Biochemist: How does a binder grip a site made mostly of loops, with a run of glycines, a few exposed hydrophobic side chains and charges of both signs? That is the problem posed by this protein, annotated as dinitrogenase iron-molybdenum cofactor, from Pleurocapsales.

The target is: MITVRDSIRVAVATKGGGIVNEHFGHAKEFQIYEVDETQATFLESRQVIPYCKGGYGEQSAMDDILQKLSDCKAVLVLKIGTSAEDRLHTAGIEPVQVYDAIETAVFDYYQKWQQSEEAMV

The starting design, an 88-residue minibinder, is: SAAELARLKREINFLAANIRRLREEKRRRERGEEEEGEEEEEEEEEEAEAQRQFLAKLMRKLEEAKYDSPELERLKMEAQRLMEELSQ

Backbone model:
Amino acid sequence: MITVRDSIRVAVATKGGGIVNEHFGHAKEFQIYEVDETQATFLESRQVIPYCKGGYGEQSAMDDILQKLSDCKAVLVLKIGTSAEDRLHTAGIEPVQVYDAIETAVFDYYQKWQQSEEAMV
Amino acid sequence: SAAELARLKREINFLAANIRRLREEKRRRERGEEEEGEEEEEEEEEEAEAQRQFLAKLMRKLEEAKYDSPELERLKMEAQRLMEELSQ
Repeated sequence: MITVRDSIRVAVATKGGGIVNEHFGHAKEFQIYEVDETQATFLESRQVIPYCKGGYGEQSAMDDILQKLSDCKAVLVLKIGTSAEDRLHTAGIEPVQVYDAIETAVFDYYQKWQQSEEAMV
Repeated sequence: SAAELARLKREINFLAANIRRLREEKRRRERGEEEEGEEEEEEEEEEAEAQRQFLAKLMRKLEEAKYDSPELERLKMEAQRLMEELSQ
């Protein structure tokens, strides 16, 4: 059996206050969490050009975001449009729409990811 | 368990802070200190609905708790207070 005990990185769009509550296209930053079976640790905030408010360079804003989240398994957001969702999936980053406490949301994702890895025997 | 109760307390506190933040943003918009528009109003209502759904989930967790303690009862009362606040 494969035992998956490694940590993963999960990006979060938040307006603050410990809740996943920001829209993907409005985010000016993503908070990065490193998550394992027992801990969710804030690593850093990564500044981005907002996807929906960019005007010119909307494509380059998405490219910037994809590059900056390239080490993340998922990005947790309150809301996301279909186009951005498809681009994230294509880049191997799972978009998750959720309103929840950040700690709960990132652990829930870790458990889902871990169960998915265990099912791949 | 004590760990689960502590987590529920943190989540209720997070939600209360976010209800206050959204209320303050609405006041600023109504006073002309923030951007105005139909999209901003829709996004505010979407977040408010998400807050209501999250609180309902927290209330279910509190009701499903199998222990009886003064702290649990206090959290149930706070959740009810927040629900009344959100219904305004």

Structural biologist: Every structure and outcome here comes from a prediction model, so real binding may differ. The binder presents two helices. On the first, F14 and N18 meet the target's G17–I19 loop, while R10 and E11 reach its E103 and T104. On the second, A50, Q51 and F54 surround the target's Y99, and E43, E46, E47 and K57 meet its H26, K79, K15 and D100, respectively.

Biochemist: Mutations are always in the binder. What happens with F14→Q, N18→H, R21→Y and A50→S?

Structural biologist: That candidate ranks far lower, with no reliable placement on the target. The original residues touch the target's G17–I19 loop, K15 and Y99, so several footholds change at once and none can be blamed alone.

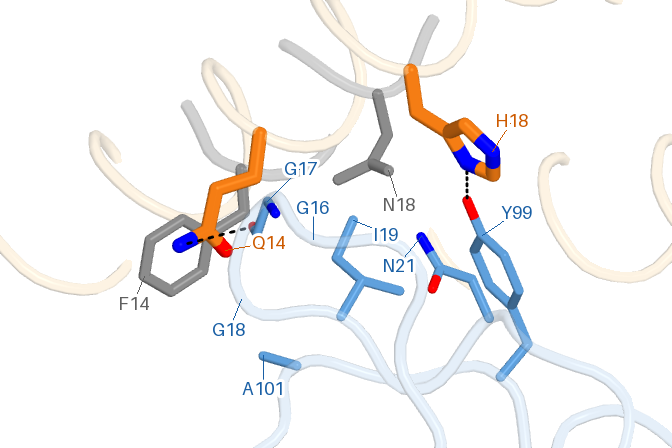
Binder mutations N18→H and F14→Q near the target's G16–I19, N21 and Y99, with old side chains gray, new ones orange and target residues blue. Each close-up shows one of several predicted models, with close polar atoms joined by dashes; the text goes by what most predictions agree on, which may be fewer bonds.

Biochemist: And F14→E, E47→N, A50→W and F54→A?

Structural biologist: Far worse too, and again the docking is uncertain. The binder gives up aromatic rings against the target's I19 and Y99, and the charge that pairs with its K15. Tryptophan may also crowd Y99.

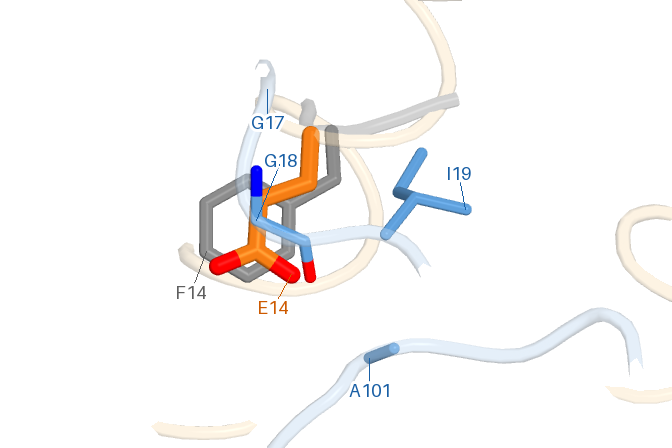
Binder mutation F14→E beside the target's G17, G18, I19 and A101.

Biochemist: What about E43→R with Q51→L?

Structural biologist: The pair is predicted to diminish binding sharply. Arginine keeps the contacts with the target's H23 and H26, and leucine still lies against its Y99. On the other helix, though, binder E11 loses the target's A101 and T104. The local contacts don't explain so large a drop.

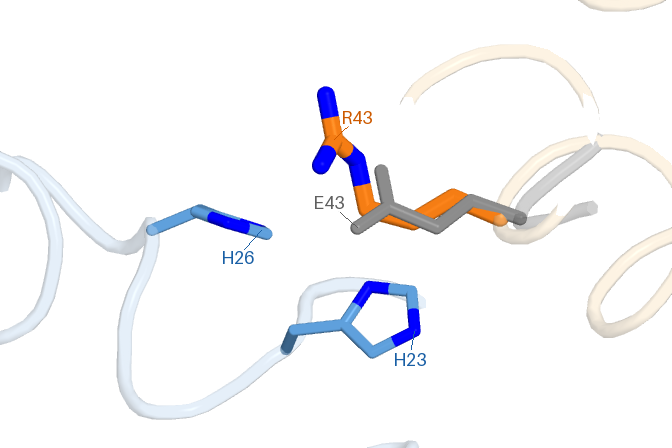
Binder mutation E43→R with the target's H23 and H26.

Biochemist: How about R7→L, L15→F, E46→V and F54→Y?

Structural biologist: It ranks much worse. Binder F15 gains packing on the target's Y99, and Y54 keeps the old ring's partners. Valine reaches the target's L78 but cannot form a salt bridge with K79, while leucine loses the arginine's faint touch on T104. Binder E11 again lets go of A101 and T104, which may outweigh the added packing.

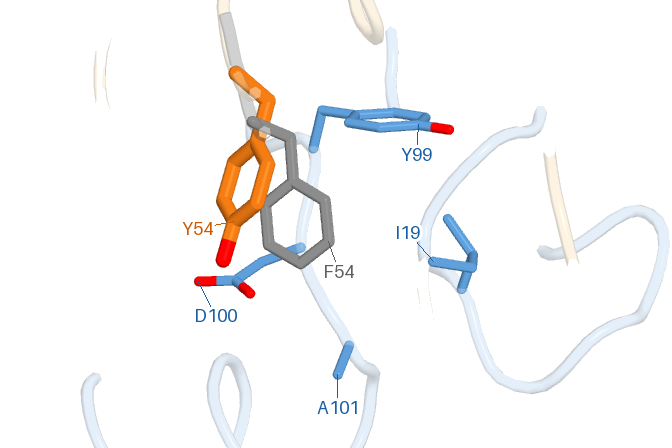
Binder mutation F54→Y among the target's I19, Y99, D100 and A101.

Biochemist: Does R21→W with Q51→V help? The arginine sits close to the target's K15, a like charge.

Structural biologist: The candidate is far inferior by the score. Tryptophan removes that pairing but finds no stable partner. Valine still touches the target's Y99, yet binder R10 loses its salt bridge to E103, and binder N18 its hydrogen bond to the G17 backbone. The first helix appears to loosen.

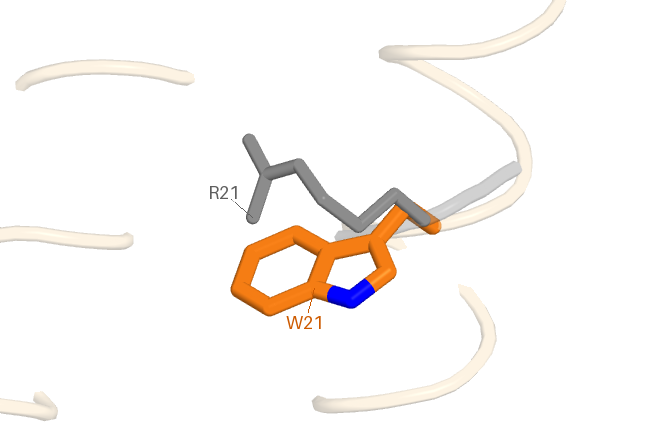
Binder mutation R21→W, with the old binder overlaid on the new pose and no target residue near enough to draw.

Biochemist: What of F14→I with R21→Q?

Structural biologist: That ranks lower. Isoleucine keeps the target's I19 but not G18, and glutamine only grazes the K15 that arginine leans on. Any relief of repulsion seems insufficient to offset these changes.

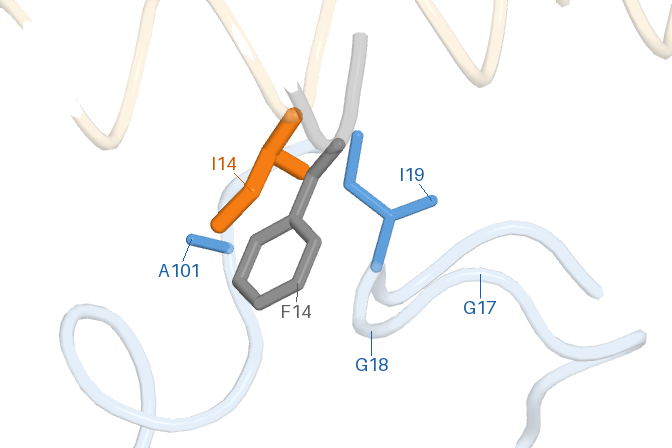
Binder mutation F14→I beside the target's G17, G18, I19 and A101.

Biochemist: And F14→L with F54→L?

Structural biologist: This is predicted to boost binding and becomes the best design so far. L14 holds the target's I19, though not G18, and L54 keeps its Y99 and D100. Binder N18 trades its hydrogen bond to the G17 backbone for one to Y99, which binder E47 now also touches and hydrogen-bonds. Smaller side chains may let the helices settle around that tyrosine, but the two leucines share the credit.

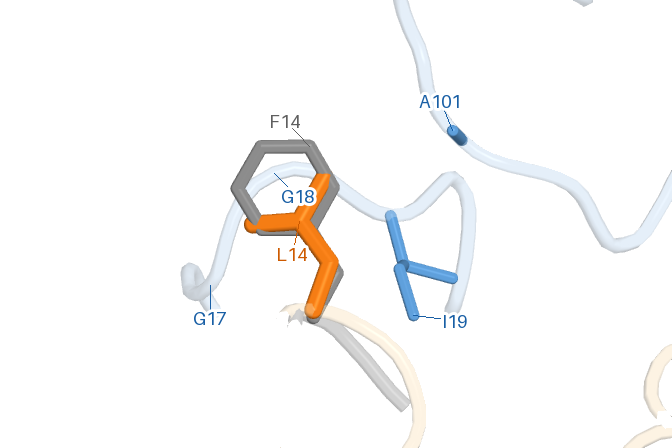
Binder mutation F14→L with the target's G17, G18, I19 and A101.

Biochemist: With both leucines carried forward, what do N18→Y and E47→Q do?

Structural biologist: They rank worse, and the binder shifts. Tyrosine lies along the target's K15–G17, giving up asparagine's hydrogen bonds to N21 and Y99. Glutamine loses Y99 too, and binder L14 leaves I19. New contacts with the target's E103 and T104 apparently don't compensate.

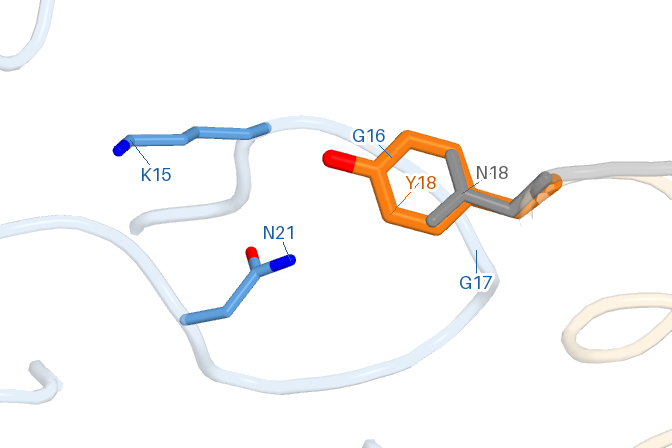
Binder mutation N18→Y near the target's K15, G16, G17 and N21, with the old binder overlaid on the new pose.

Biochemist: What about E11→H and L14→Q?

Structural biologist: The pair is predicted to be neutral, so it is not kept. Histidine stays on the target's A101, hydrogen-bonds to E103 instead of T104, and removes a negative charge near D100. Glutamine covers the target's G18 as well as I19, so position 14 can accept a polar residue in this setting.

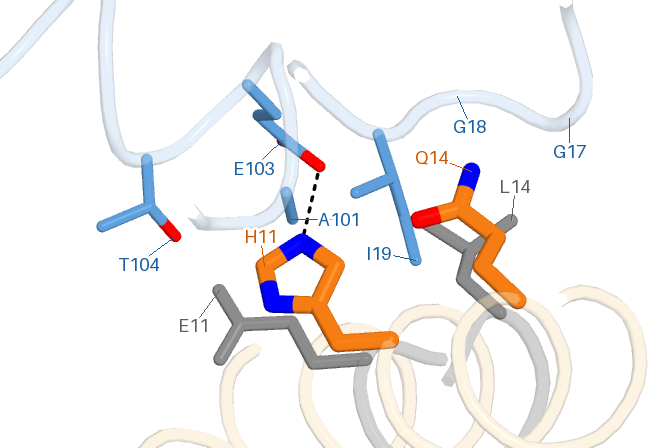
Binder mutations L14→Q and E11→H along the target's G17–I19, A101, E103 and T104.

Biochemist: And L15→D with E47→D?

Structural biologist: That ranks far lower, with no dependable binding mode. Aspartate at 47 may be too short to reach the target's Y99 as glutamate does. The other aspartate puts a charge where leucine brushes the target's I19 and Y99, which could also be costly.

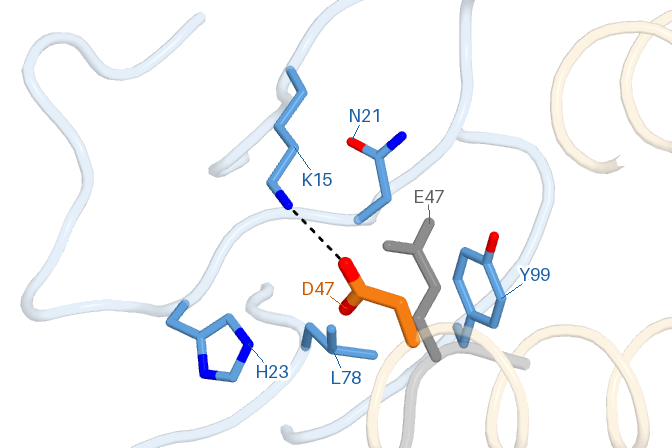
Binder mutation E47→D amid the target's K15, N21, H23, L78 and Y99.

Biochemist: How do A50→Y and K57→Y fare?

Structural biologist: They are predicted to be strongly deleterious. Y50 adds the target's L78 to its contact with Y99, but Y57 makes no lasting contact, so the salt bridge to the target's D100 disappears. The binder also moves, perhaps pushed by the bulk at 50.

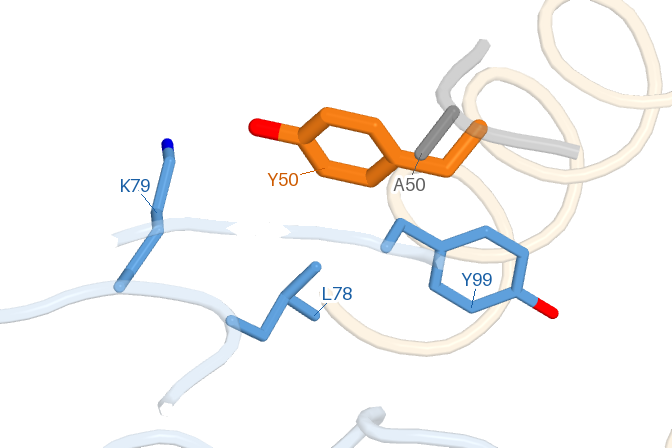
Binder mutation A50→Y by the target's L78, K79 and Y99.

Biochemist: What happens with N18→M, R21→Y, E43→D and A50→E?

Structural biologist: The ranking falls a long way, and no placement is trustworthy. Methionine cannot replace asparagine's hydrogen bonds to the target's N21 and Y99, and glutamate brings a charge where alanine meets the Y99 ring. Either could hurt, as could the other two mutations.

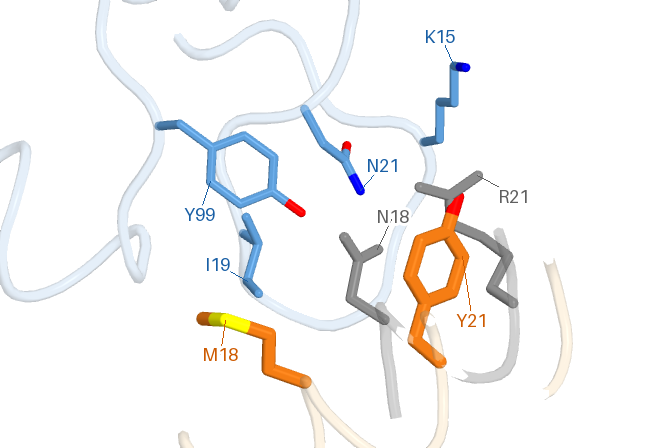
Binder mutations N18→M and R21→Y, overlaid on the earlier design's pose, near the target's K15, I19, N21 and Y99.

Biochemist: And E11→L, E46→Q, E47→D and Q51→L?

Structural biologist: Far inferior by the score, again without a convincing docked structure. In the best design so far, E47 and Q51 both hydrogen-bond to the target's Y99, and E11 to its T104. Leucine side chains cannot make such bonds, and aspartate has less reach.

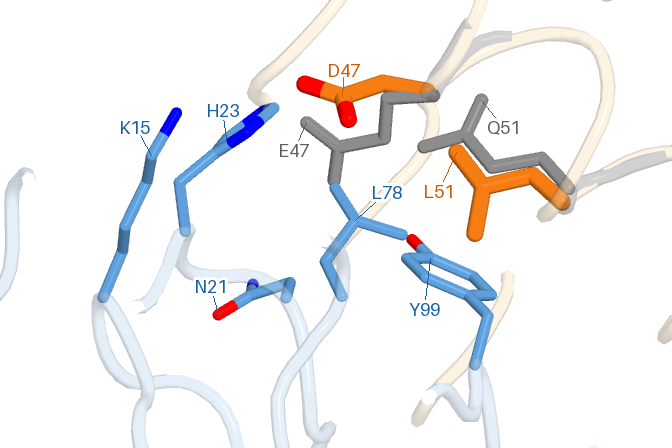
Binder mutations E47→D and Q51→L, overlaid on the earlier design's pose, near the target's K15, N21, H23, L78 and Y99.

Biochemist: What about E11→V, E47→D, A50→L and K57→R?

Structural biologist: It ranks much lower. Arginine keeps the salt bridge to the target's D100 and adds a hydrogen bond to the Y99 backbone, while L50 reaches L78. However, V11 loses the target's T104, D47 only skims Y99, and binder N18 exchanges I19, N21 and Y99 for the G17 backbone. That supports the idea that aspartate is too short at 47, without isolating it.

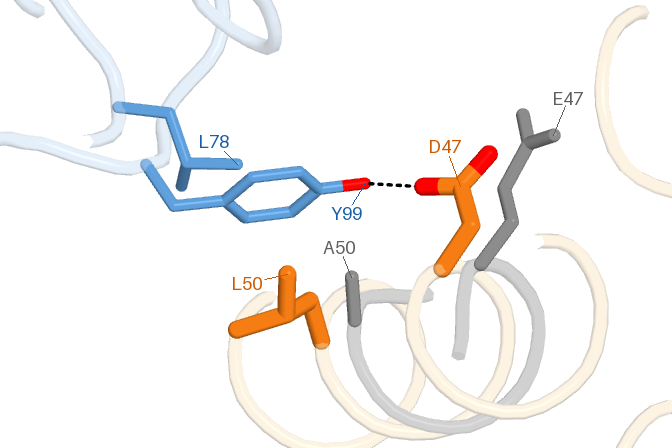
Binder mutations E47→D and A50→L with the target's L78 and Y99, the old binder overlaid on the new pose.

Biochemist: How does E43→S with E47→F do?

Structural biologist: Predicted binding diminishes greatly. Phenylalanine nestles among the target's K15, N21, L78 and Y99, but the hydrogen bonds from binder positions 47 and 51 to Y99 vanish. Serine hardly reaches the target's H23. Filling this space seems a poor substitute for the polar contacts.

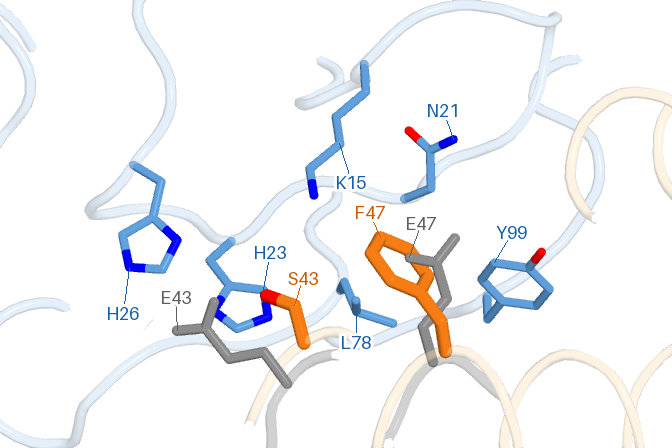
Binder mutations E47→F and E43→S among the target's K15, N21, H23, H26, L78 and Y99.

Biochemist: And L14→E with E46→L?

Structural biologist: This ranks worse. Glutamate covers the target's G18 and I19, and leucine turns a marginal contact into packing on its L78 and K79. The contacts don't explain the decline, though a charge against I19 and the loss of an acid near K79 are both plausible costs.

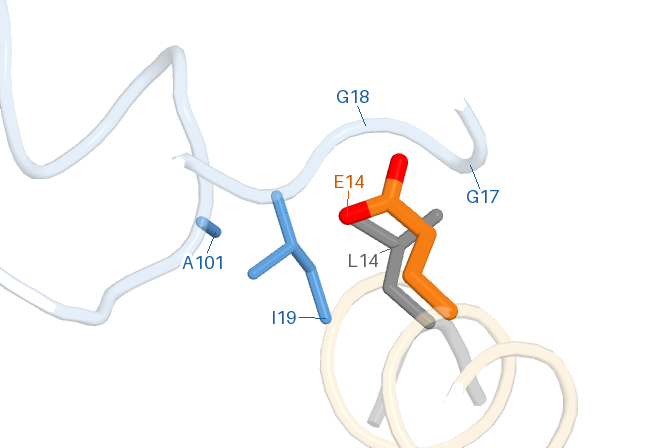
Binder mutation L14→E beside the target's G17, G18, I19 and A101.

Biochemist: What do E42→R, E43→M, E46→D and A50→G give?

Structural biologist: That candidate ranks higher and becomes the best design so far. M43 rests on the target's H26, where the glutamate touches H23, and binder E39 joins it. D46 settles against the target's K79, G50 has little contact with Y99, and position 42 still has no stable partner. Binder N18 regains the G17 backbone, while N18, E47 and Q51 all lose their hydrogen bonds to Y99, so those bonds are not essential. Less bulk at 46 and 50 may let the helix reseat, but no mutation is isolated.

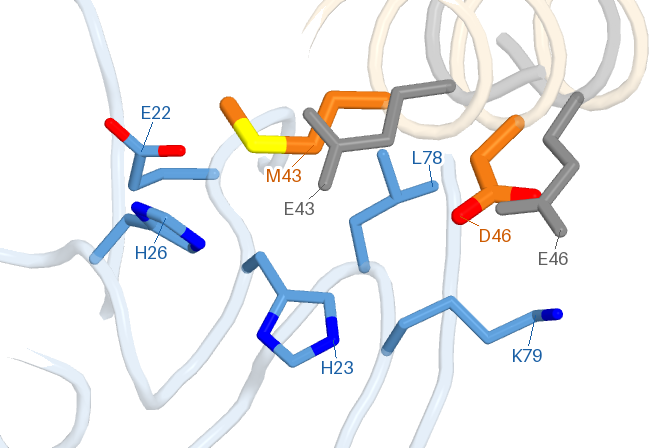
Binder mutations E43→M and E46→D near the target's E22, H23, H26, L78 and K79.

Biochemist: Which design is best overall?

Structural biologist: That one, carrying F14→L, E42→R, E43→M, E46→D, A50→G and F54→L. It ranks far higher than the start, and its predicted interface is confident.

Its sequence is: SAAELARLKREINLLAANIRRLREEKRRRERGEEEEGEEEERMEEDEAEGQRQLLAKLMRKLEEAKYDSPELERLKMEAQRLMEELSQ

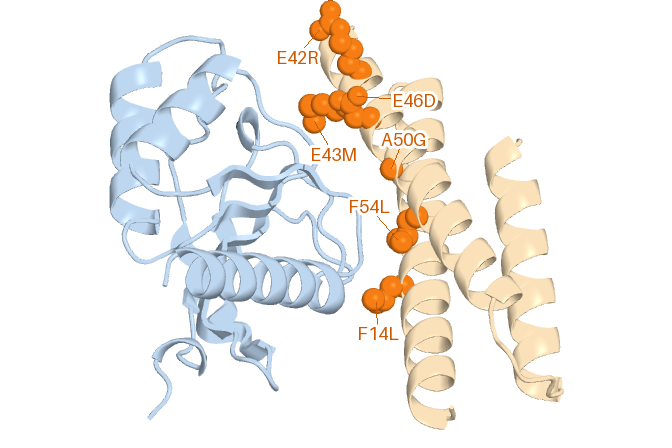
The whole final complex, with the target pale blue, the binder pale orange and side chains that differ from the start as orange spheres.

Biochemist: So what does this target want from a binder?

Structural biologist: The predictions favor moderately sized side chains on its hydrophobic spots: binder L14 on the target's G18 and I19, L54 and Q51 on its Y99, and M43 with E39 on its H26. Polar residues surround these. Binder N18 hydrogen-bonds to the target's G17 backbone and N21, and E11 to its T104. Binder R10, E47 and K57 form salt bridges with the target's E103, K15 and D100, while an acid at 46 lies against its K79.

They favor keeping position 50 tiny and avoiding large aromatics at 18, 21, 47 and 57. Every candidate that replaces binder N18, E47, Q51 or even R21, despite its like-charged neighbor, ranks lower. Since mutations always come in groups, these are trends rather than single-residue rules, but extra packing repeatedly fails to help when polar contacts are lost with it.